Designing a minibinder against a mycobacterial DUF2283 protein

The target is a DUF2283 domain-containing protein from Mycobacteriaceae, possibly a single domain of it. Its binding site combines exposed strand backbone, an alanine-rich helical surface and a cluster of glutamates beside a loop tyrosine.

Target sequence: MDETPRATYAVDSDDPQYAGTIYTLHEFDDGSVLVSLEYADGSALEAGYLYAEEIDGLSESELLAEIDQAIRAAGLPSRGDTVTPS

Starting binder, 91 residues: NELKFALFKQKIKKYPNLTKKMKDILAYLVNVAFRILNDDEKLEEAKDYAKRRFLRLVAKTKSEEEKEEKIKDFEEIVEEFMDIVEEIKNQ

This is the structural model for those sequences.
Amino acid sequence: MDETPRATYAVDSDDPQYAGTIYTLHEFDDGSVLVSLEYADGSALEAGYLYAEEIDGLSESELLAEIDQAIRAAGLPSRGDTVTPS
Amino acid sequence: NELKFALFKQKIKKYPNLTKKMKDILAYLVNVAFRILNDDEKLEEAKDYAKRRFLRLVAKTKSEEEKEEKIKDFEEIVEEFMDIVEEIKNQ
């Protein structure tokens, strides 16, 4: 299974503990989405998990709103702008 | 404190009338608690989010009697969760 994320975002925080962190979205075969907070050292924290029936049929903007609610409910910093891997 | 939450997550698994996804929502709420224990506003937001997700899933239940049982179970579990949180905060 290729673990290439569907999307990658910056973490919008001035807190040093989140320096160098990113949010990644991983879409699974059943249509569910894992939101992961990835640290610079390669470790990761689950920031949210959205079931297919919760997000089926949502536009991209609606999906991002659900992701932001999951992040907020997890007590984590806001999602920032899209990060383009190079 | 990890032991208290681990035992509570095992109790959640034993509710026969909740689906796996409903149980997972509750287990995730317990997992998030470590991060937000001392922030009452964040605790309330996390509980509200878990309830909203739970109600989305329970809405697919066809029997009104089964819906009421699932909602009752959810509310009981969240109440016990908050009892544990308060115990930890008062240590």

On the target, the site takes in strand residues L45 to L50, loop residues Y51, G75 and L76, and helical residues E53, E54, E66, Q69, A70 and R72 to A74. The binder faces it with helices 2 and 3. All structures and outcomes here are computed predictions, plausible but untested by experiment.

Each variant is made from the template, meaning the best design so far, and replaces it only if predicted to bind better. Residues belong to the binder unless marked as the target's.

1. Y28M + Y49M replaces two tyrosines. Y28 hydrogen-bonds to the backbone of target E46 and A47, while Y49 lies against target Q69, A70 and A73. For this pair, predicted binding is far lower, and the template stays. The model finds no reliable placement for the variant. Methionine has neither ring nor hydroxyl, so at least one tyrosine probably supplies something a flexible chain cannot.

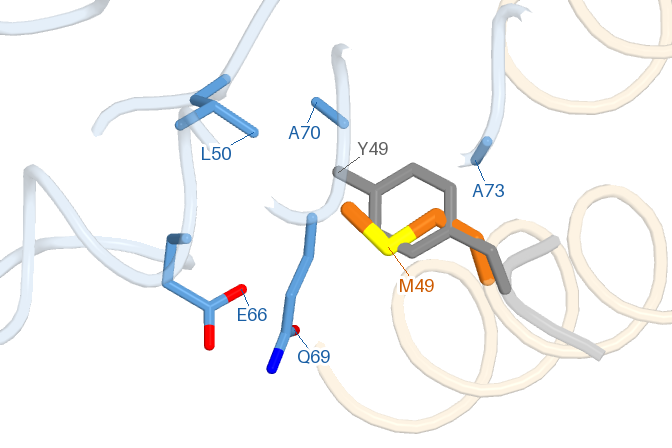
Close-up of Y49M, with the old side chain in gray, the new one in orange and target L50, E66, Q69, A70 and A73 in blue. In every panel, a dashed line is a polar contact in that particular model; only those that persist from model to model count as bonds in the text.

2. R35V + Y49V changes the same Y49 along with R35, which rests on target L45 and L76 and hydrogen-bonds to the backbone of target A74. Relative to the template, this is predicted to be a far poorer binder. Its new contacts are uncertain. Valine is short and only a modest helix former, and likely cannot span the gap at one or both positions.

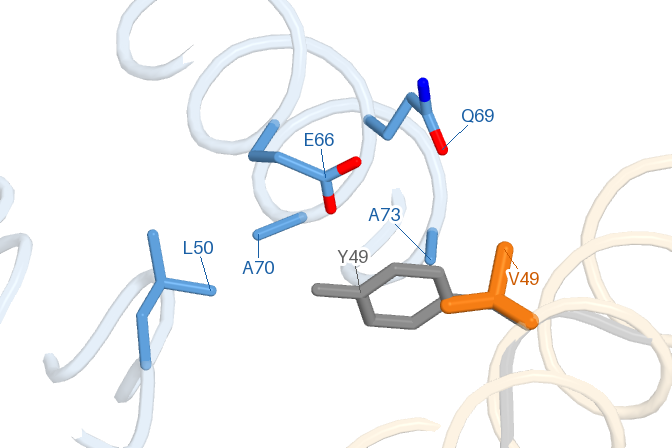
Y49V, overlaid on the template's pose, with target L50, E66, Q69, A70 and A73.

3. K21I + K60R alters two lysines that touch target E53. K21 also forms a salt bridge with it and leans on target Y51. With these mutations, modelled binding holds about steady, so neither is kept. I21 retains the packing without the salt bridge, and R60 adds a hydrogen bond to the backbone of target E53. Nearby, D24 gains a hydrogen bond to target Y51, while L57 leaves target E53. The gains and losses may cancel.

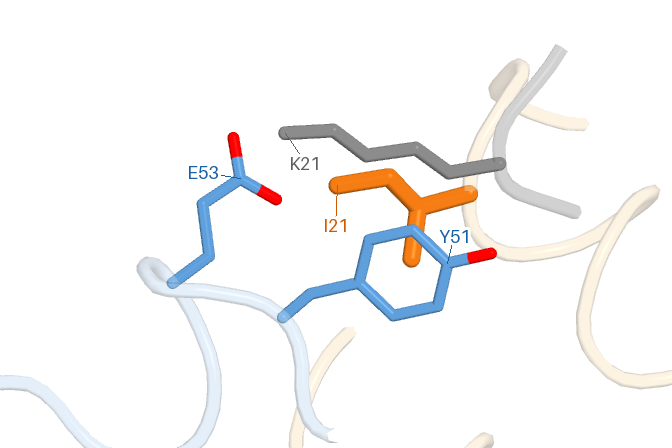
K21I beside target Y51 and E53.

4. R52P + R53K changes neighbors in helix 3. R52 hydrogen-bonds to target Q69. R53 bonds to the backbone of target Y49, touches target Y51 and pairs with target E54. The mutations make predicted binding much weaker, and no dependable complex emerges. Proline probably disrupts the helix, and lysine keeps the charge but lacks arginine's broad hydrogen-bonding head. Either could be responsible.

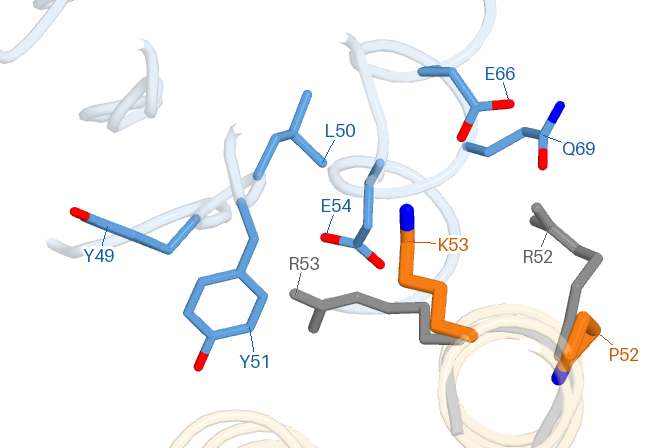
R52P + R53K, overlaid on the template's pose, with target Y49, Y51, E54, E66 and Q69.

5. R35Y + R56E replaces the arginine that bonds to the backbone of target A74 and the one that forms salt bridges with target E54 and E66. For this variant, computed binding is far lower, with the binder's position unresolved. E56 would bring a negative charge toward those glutamates, so repulsion is a likely contributor, though the loss of R35 may matter as much.

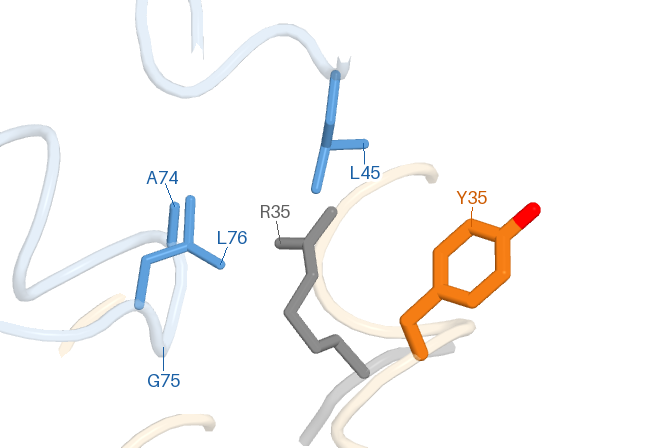
R35Y, overlaid on the template's pose, with target L45, A74, G75 and L76.

6. R35K + E45Q changes R35, beside target L45, A74 and L76, and E45, the salt-bridge partner of target R72. Relative to the template, the variant is expected to bind far more poorly. It has no trustworthy pose to inspect. Since lysine preserves the charge, position 35 may need arginine's reach and shape, although the effect of E45Q cannot be separated out.

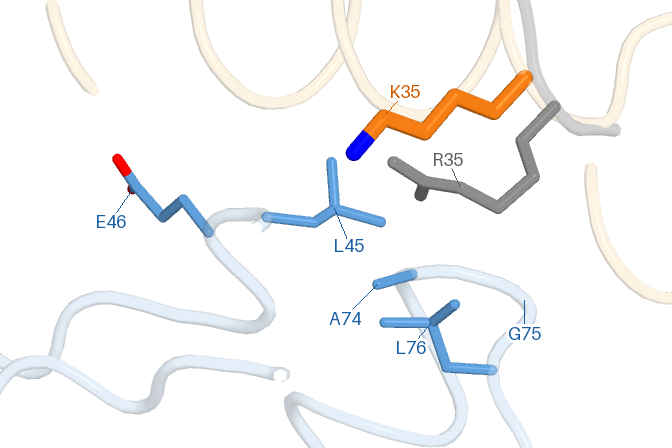
R35K, overlaid on the template's pose, with target L45, E46, A74, G75 and L76.

7. D24N + L43T changes D24, which only grazes target Y51, and L43, which has no lasting target contact. With this pair, predicted binding improves, and the variant becomes the template. N24 hydrogen-bonds to target Y51, R56 now packs against target E54, and T43 stays off the interface. The new bond may help, as may removing a negative charge near an acidic surface, but an indirect contribution from T43 remains possible.

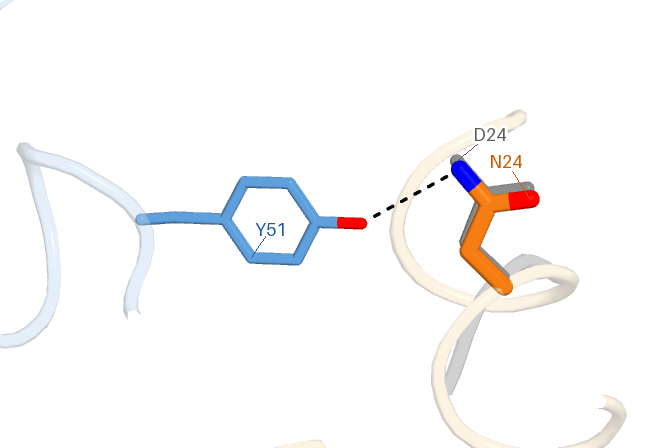
D24N beside target Y51.

8. R35W + E45S again replaces R35, which contacts target A74 and L76, and E45, which pairs with target R72. These mutations make modelled binding much weaker. W35 lies against target L45 instead, S45 hardly reaches target R72, and Y28 loses its hydrogen bond to the backbone of target E46. Tryptophan's bulk seems a poor substitute for arginine's backbone bond, and the small serine offers little packing in compensation.

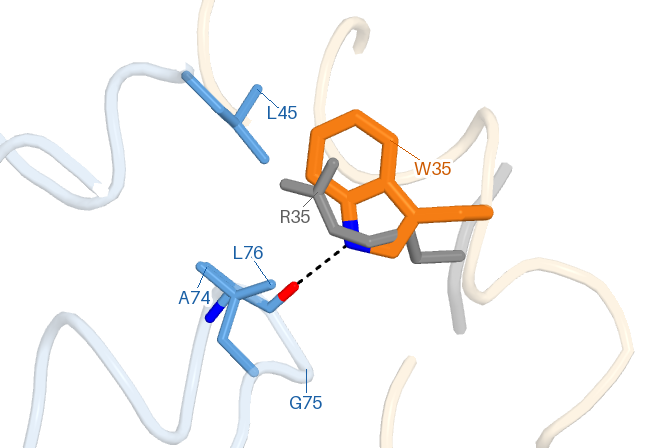
R35W among target L45, A74, G75 and L76.

9. I36F + R52H enlarges I36, which skims target A73, A74 and G75, and shortens R52, which hydrogen-bonds to target Q69. For this pair, predicted binding is lower. F36 settles on target G75 and H52 bonds to target E66, but Y28 loses its hold on target E46, and V32 no longer packs against target A74. The new contacts appear to come at the expense of more useful ones along helix 2.

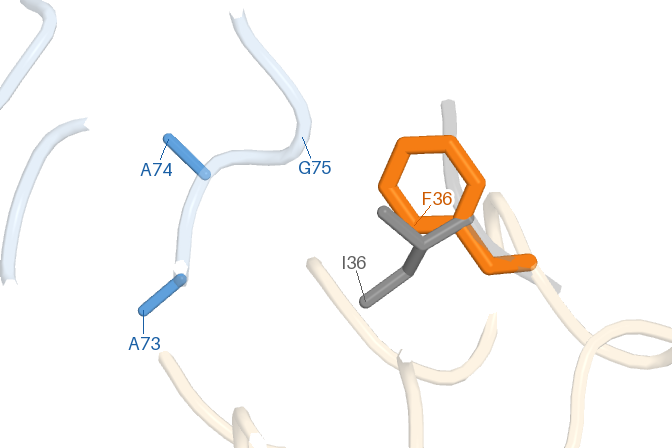
I36F beside target A73, A74 and G75.

10. V32I + L57F enlarges two hydrophobic residues, V32 against target A74 and L57 against target E53. Relative to the template, this is predicted to be a better binder, and both mutations are carried forward. I32 still meets target A74, while F57 spreads across target Y51, E53 and E54. Some packing is lost between K21 and target E53, and from R53 and R56 to target E54. The ring's broader coverage plausibly outweighs this, though a snugger fit at I32 could share the credit.

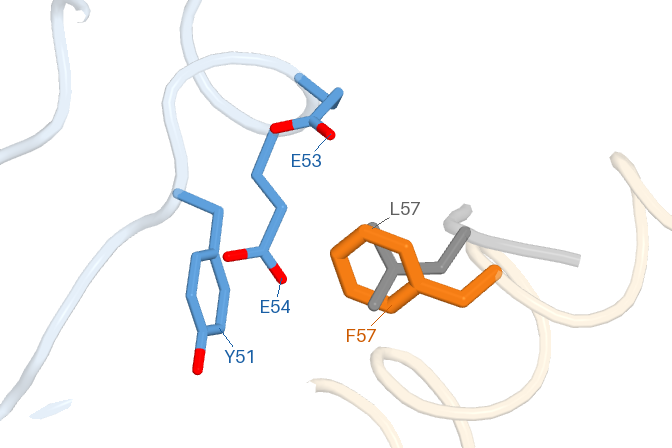
L57F with target Y51, E53 and E54.

11. Y28D + F57Y changes Y28, which bonds to the target's strand backbone and touches target E46 and A74, and F57, which covers target Y51, E53 and E54. With these mutations, computed binding weakens sharply. Y57 keeps the same partners and R52 gains a salt bridge with target E66, but D28 merely brushes target Y49. The likelier cause is at position 28, where aspartate gives up the strand contacts and adds negative charge facing an acidic target.

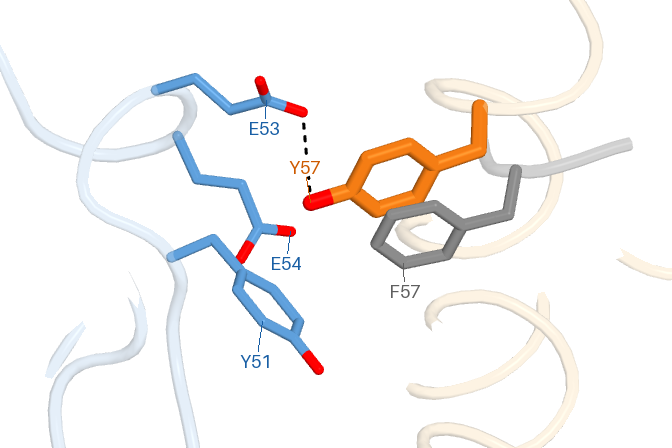
F57Y with target Y51, E53 and E54.

12. R35A + A46L trims R35, which contacts target A74 and L76, and enlarges A46, which scarcely meets target A73. The pair makes predicted binding much weaker. A35 has no stable target contact, and L46 remains marginal. Y28 loses its backbone bond to target E46 and its packing against target E46 and A74, while K21, I25 and R56 gain packing around target Y51, E53 and E54. As in variant 8, replacing R35 coincides with a loosened Y28, suggesting that the arginine helps seat helix 2.

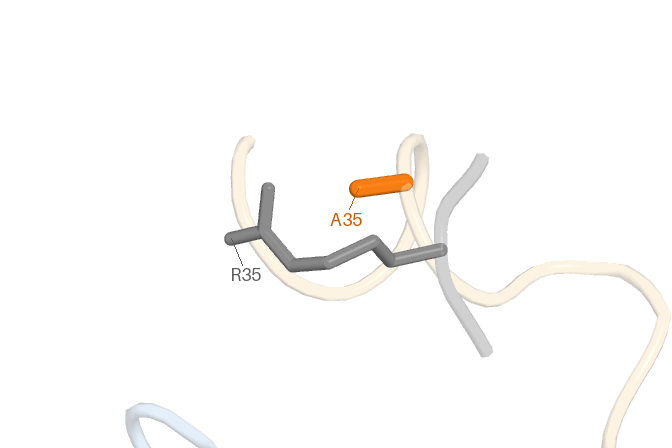
R35A, with the template laid onto the variant's pose.

13. K21Y + F57Y puts tyrosine at two positions that touch target Y51. K21 also pairs with target E53, and F57 lies over target E53 and E54. For this variant, expected binding is far lower, and the model settles on no clear arrangement. Variant 3 tolerates losing the K21 salt bridge, so crowding by the new ring or an ill-suited hydroxyl at position 57 seems a better explanation.

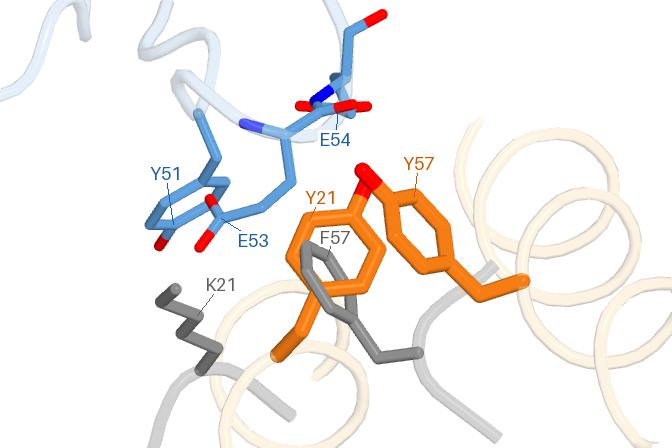
K21Y + F57Y with target Y51, E53 and E54.

14. K21M + R35E neutralizes the lysine paired with target E53 and reverses the charge of the arginine bonded to target A74. Relative to the template, the result is a far poorer binder in the model, with no reliable contacts to read. Glutamate cannot donate a hydrogen bond to a backbone carbonyl, which makes R35E the stronger suspect, though it is not tested alone.

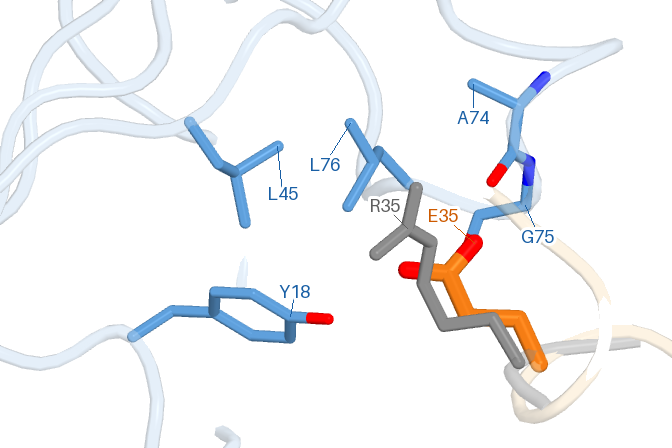
R35E, overlaid on the template's pose, with target Y18, L45, A74, G75 and L76.

15. R53V + F57Y changes R53, which links the backbone of target Y49 to target E54, and F57, which covers target Y51, E53 and E54. With this pair, predicted binding weakens greatly and the pose becomes uncertain. Valine can make none of arginine's polar interactions, a likely cause. Yet every variant containing Y57 fares badly, so its hydroxyl may also carry a cost.

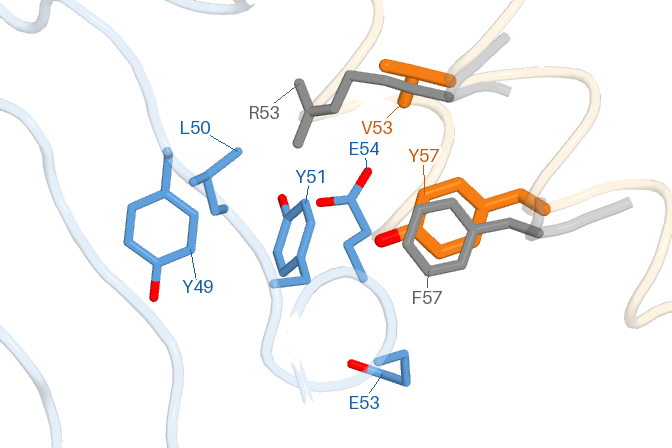
R53V + F57Y, overlaid on the template's pose, with target Y49, L50, Y51, E53 and E54.

16. E45I + K67R replaces the glutamate paired with target R72 and a helix 4 lysine that has no regular target contact. These mutations make predicted binding stronger, and both enter the template. I45 packs against target R72 and A73, K21 regains its packing against target E53, and R67 stays off the interface. An exposed salt bridge often contributes little because water competes for both charges, so nonpolar packing may be worth more here. An indirect effect of R67 is not excluded.

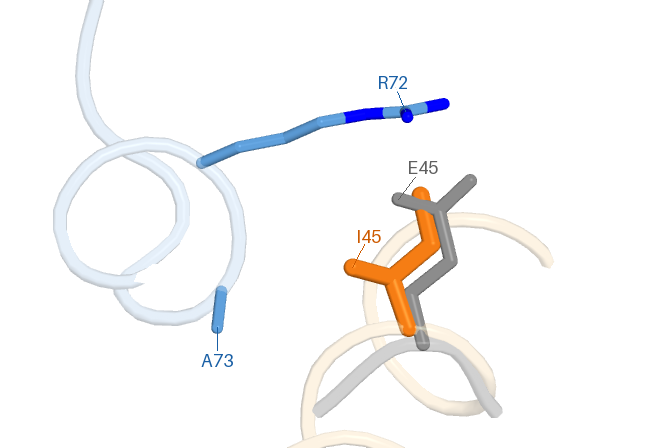
E45I beside target R72 and A73.

17. K42E + F57D introduces acids at K42, which lightly touches target G75, and at F57, which rests on target Y51, E53 and E54. For this pair, computed binding is far lower, and the template stays. No convincing complex is found. D57 would remove the ring and place a carboxylate beside the target's glutamates, probably combining lost packing with repulsion. E42 may add to the charge mismatch.

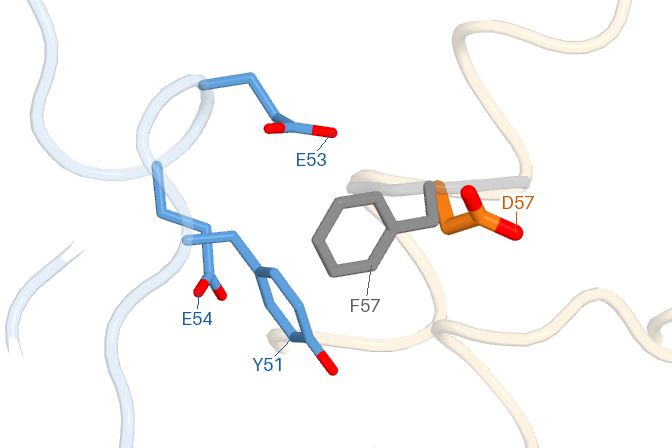
F57D, overlaid on the template's pose, with target Y51, E53 and E54.

The best design overall is variant 16, which carries D24N + V32I + L43T + E45I + L57F + K67R. It is predicted to bind far better than the starting design, and its interface is modelled with confidence.

Final sequence: NELKFALFKQKIKKYPNLTKKMKNILAYLVNIAFRILNDDEKTEIAKDYAKRRFLRFVAKTKSEEEREEKIKDFEEIVEEFMDIVEEIKNQ

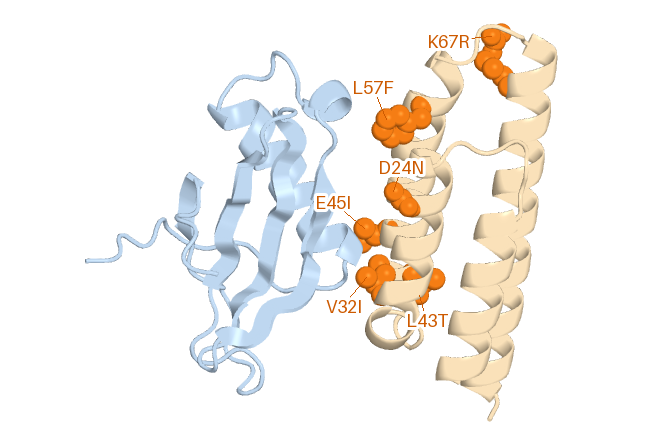
The whole final complex, with the target in pale blue, the binder in pale orange and the side chains that differ from the start as orange spheres.

Against this target, the predictions favor long side chains that hydrogen-bond to exposed backbone: Y28 to target E46 and A47, R35 to target A74, and R53 to target Y49. Every variant that replaces one of these is predicted to bind far worse, even with lysine in place of arginine, although each also carries a second mutation.

Along the target's helical surface from Q69 to A74, the predictions favor nonpolar packing by binder I32, I45 and Y49, with R52 bonding to target Q69. Around target Y51 and the nearby glutamates, they favor a phenyl ring at binder position 57, a neutral amide at 24 and a positive rim, where K21 and K60 pair with target E53 and R56 with target E54 and E66. The K21 salt bridge appears negotiable, and T43 and R67 come along without a demonstrated role.

The predictions argue against acids facing the target's glutamates, proline within helix 3, shortening the backbone-binding side chains, and added bulk that gains a local contact while loosening Y28.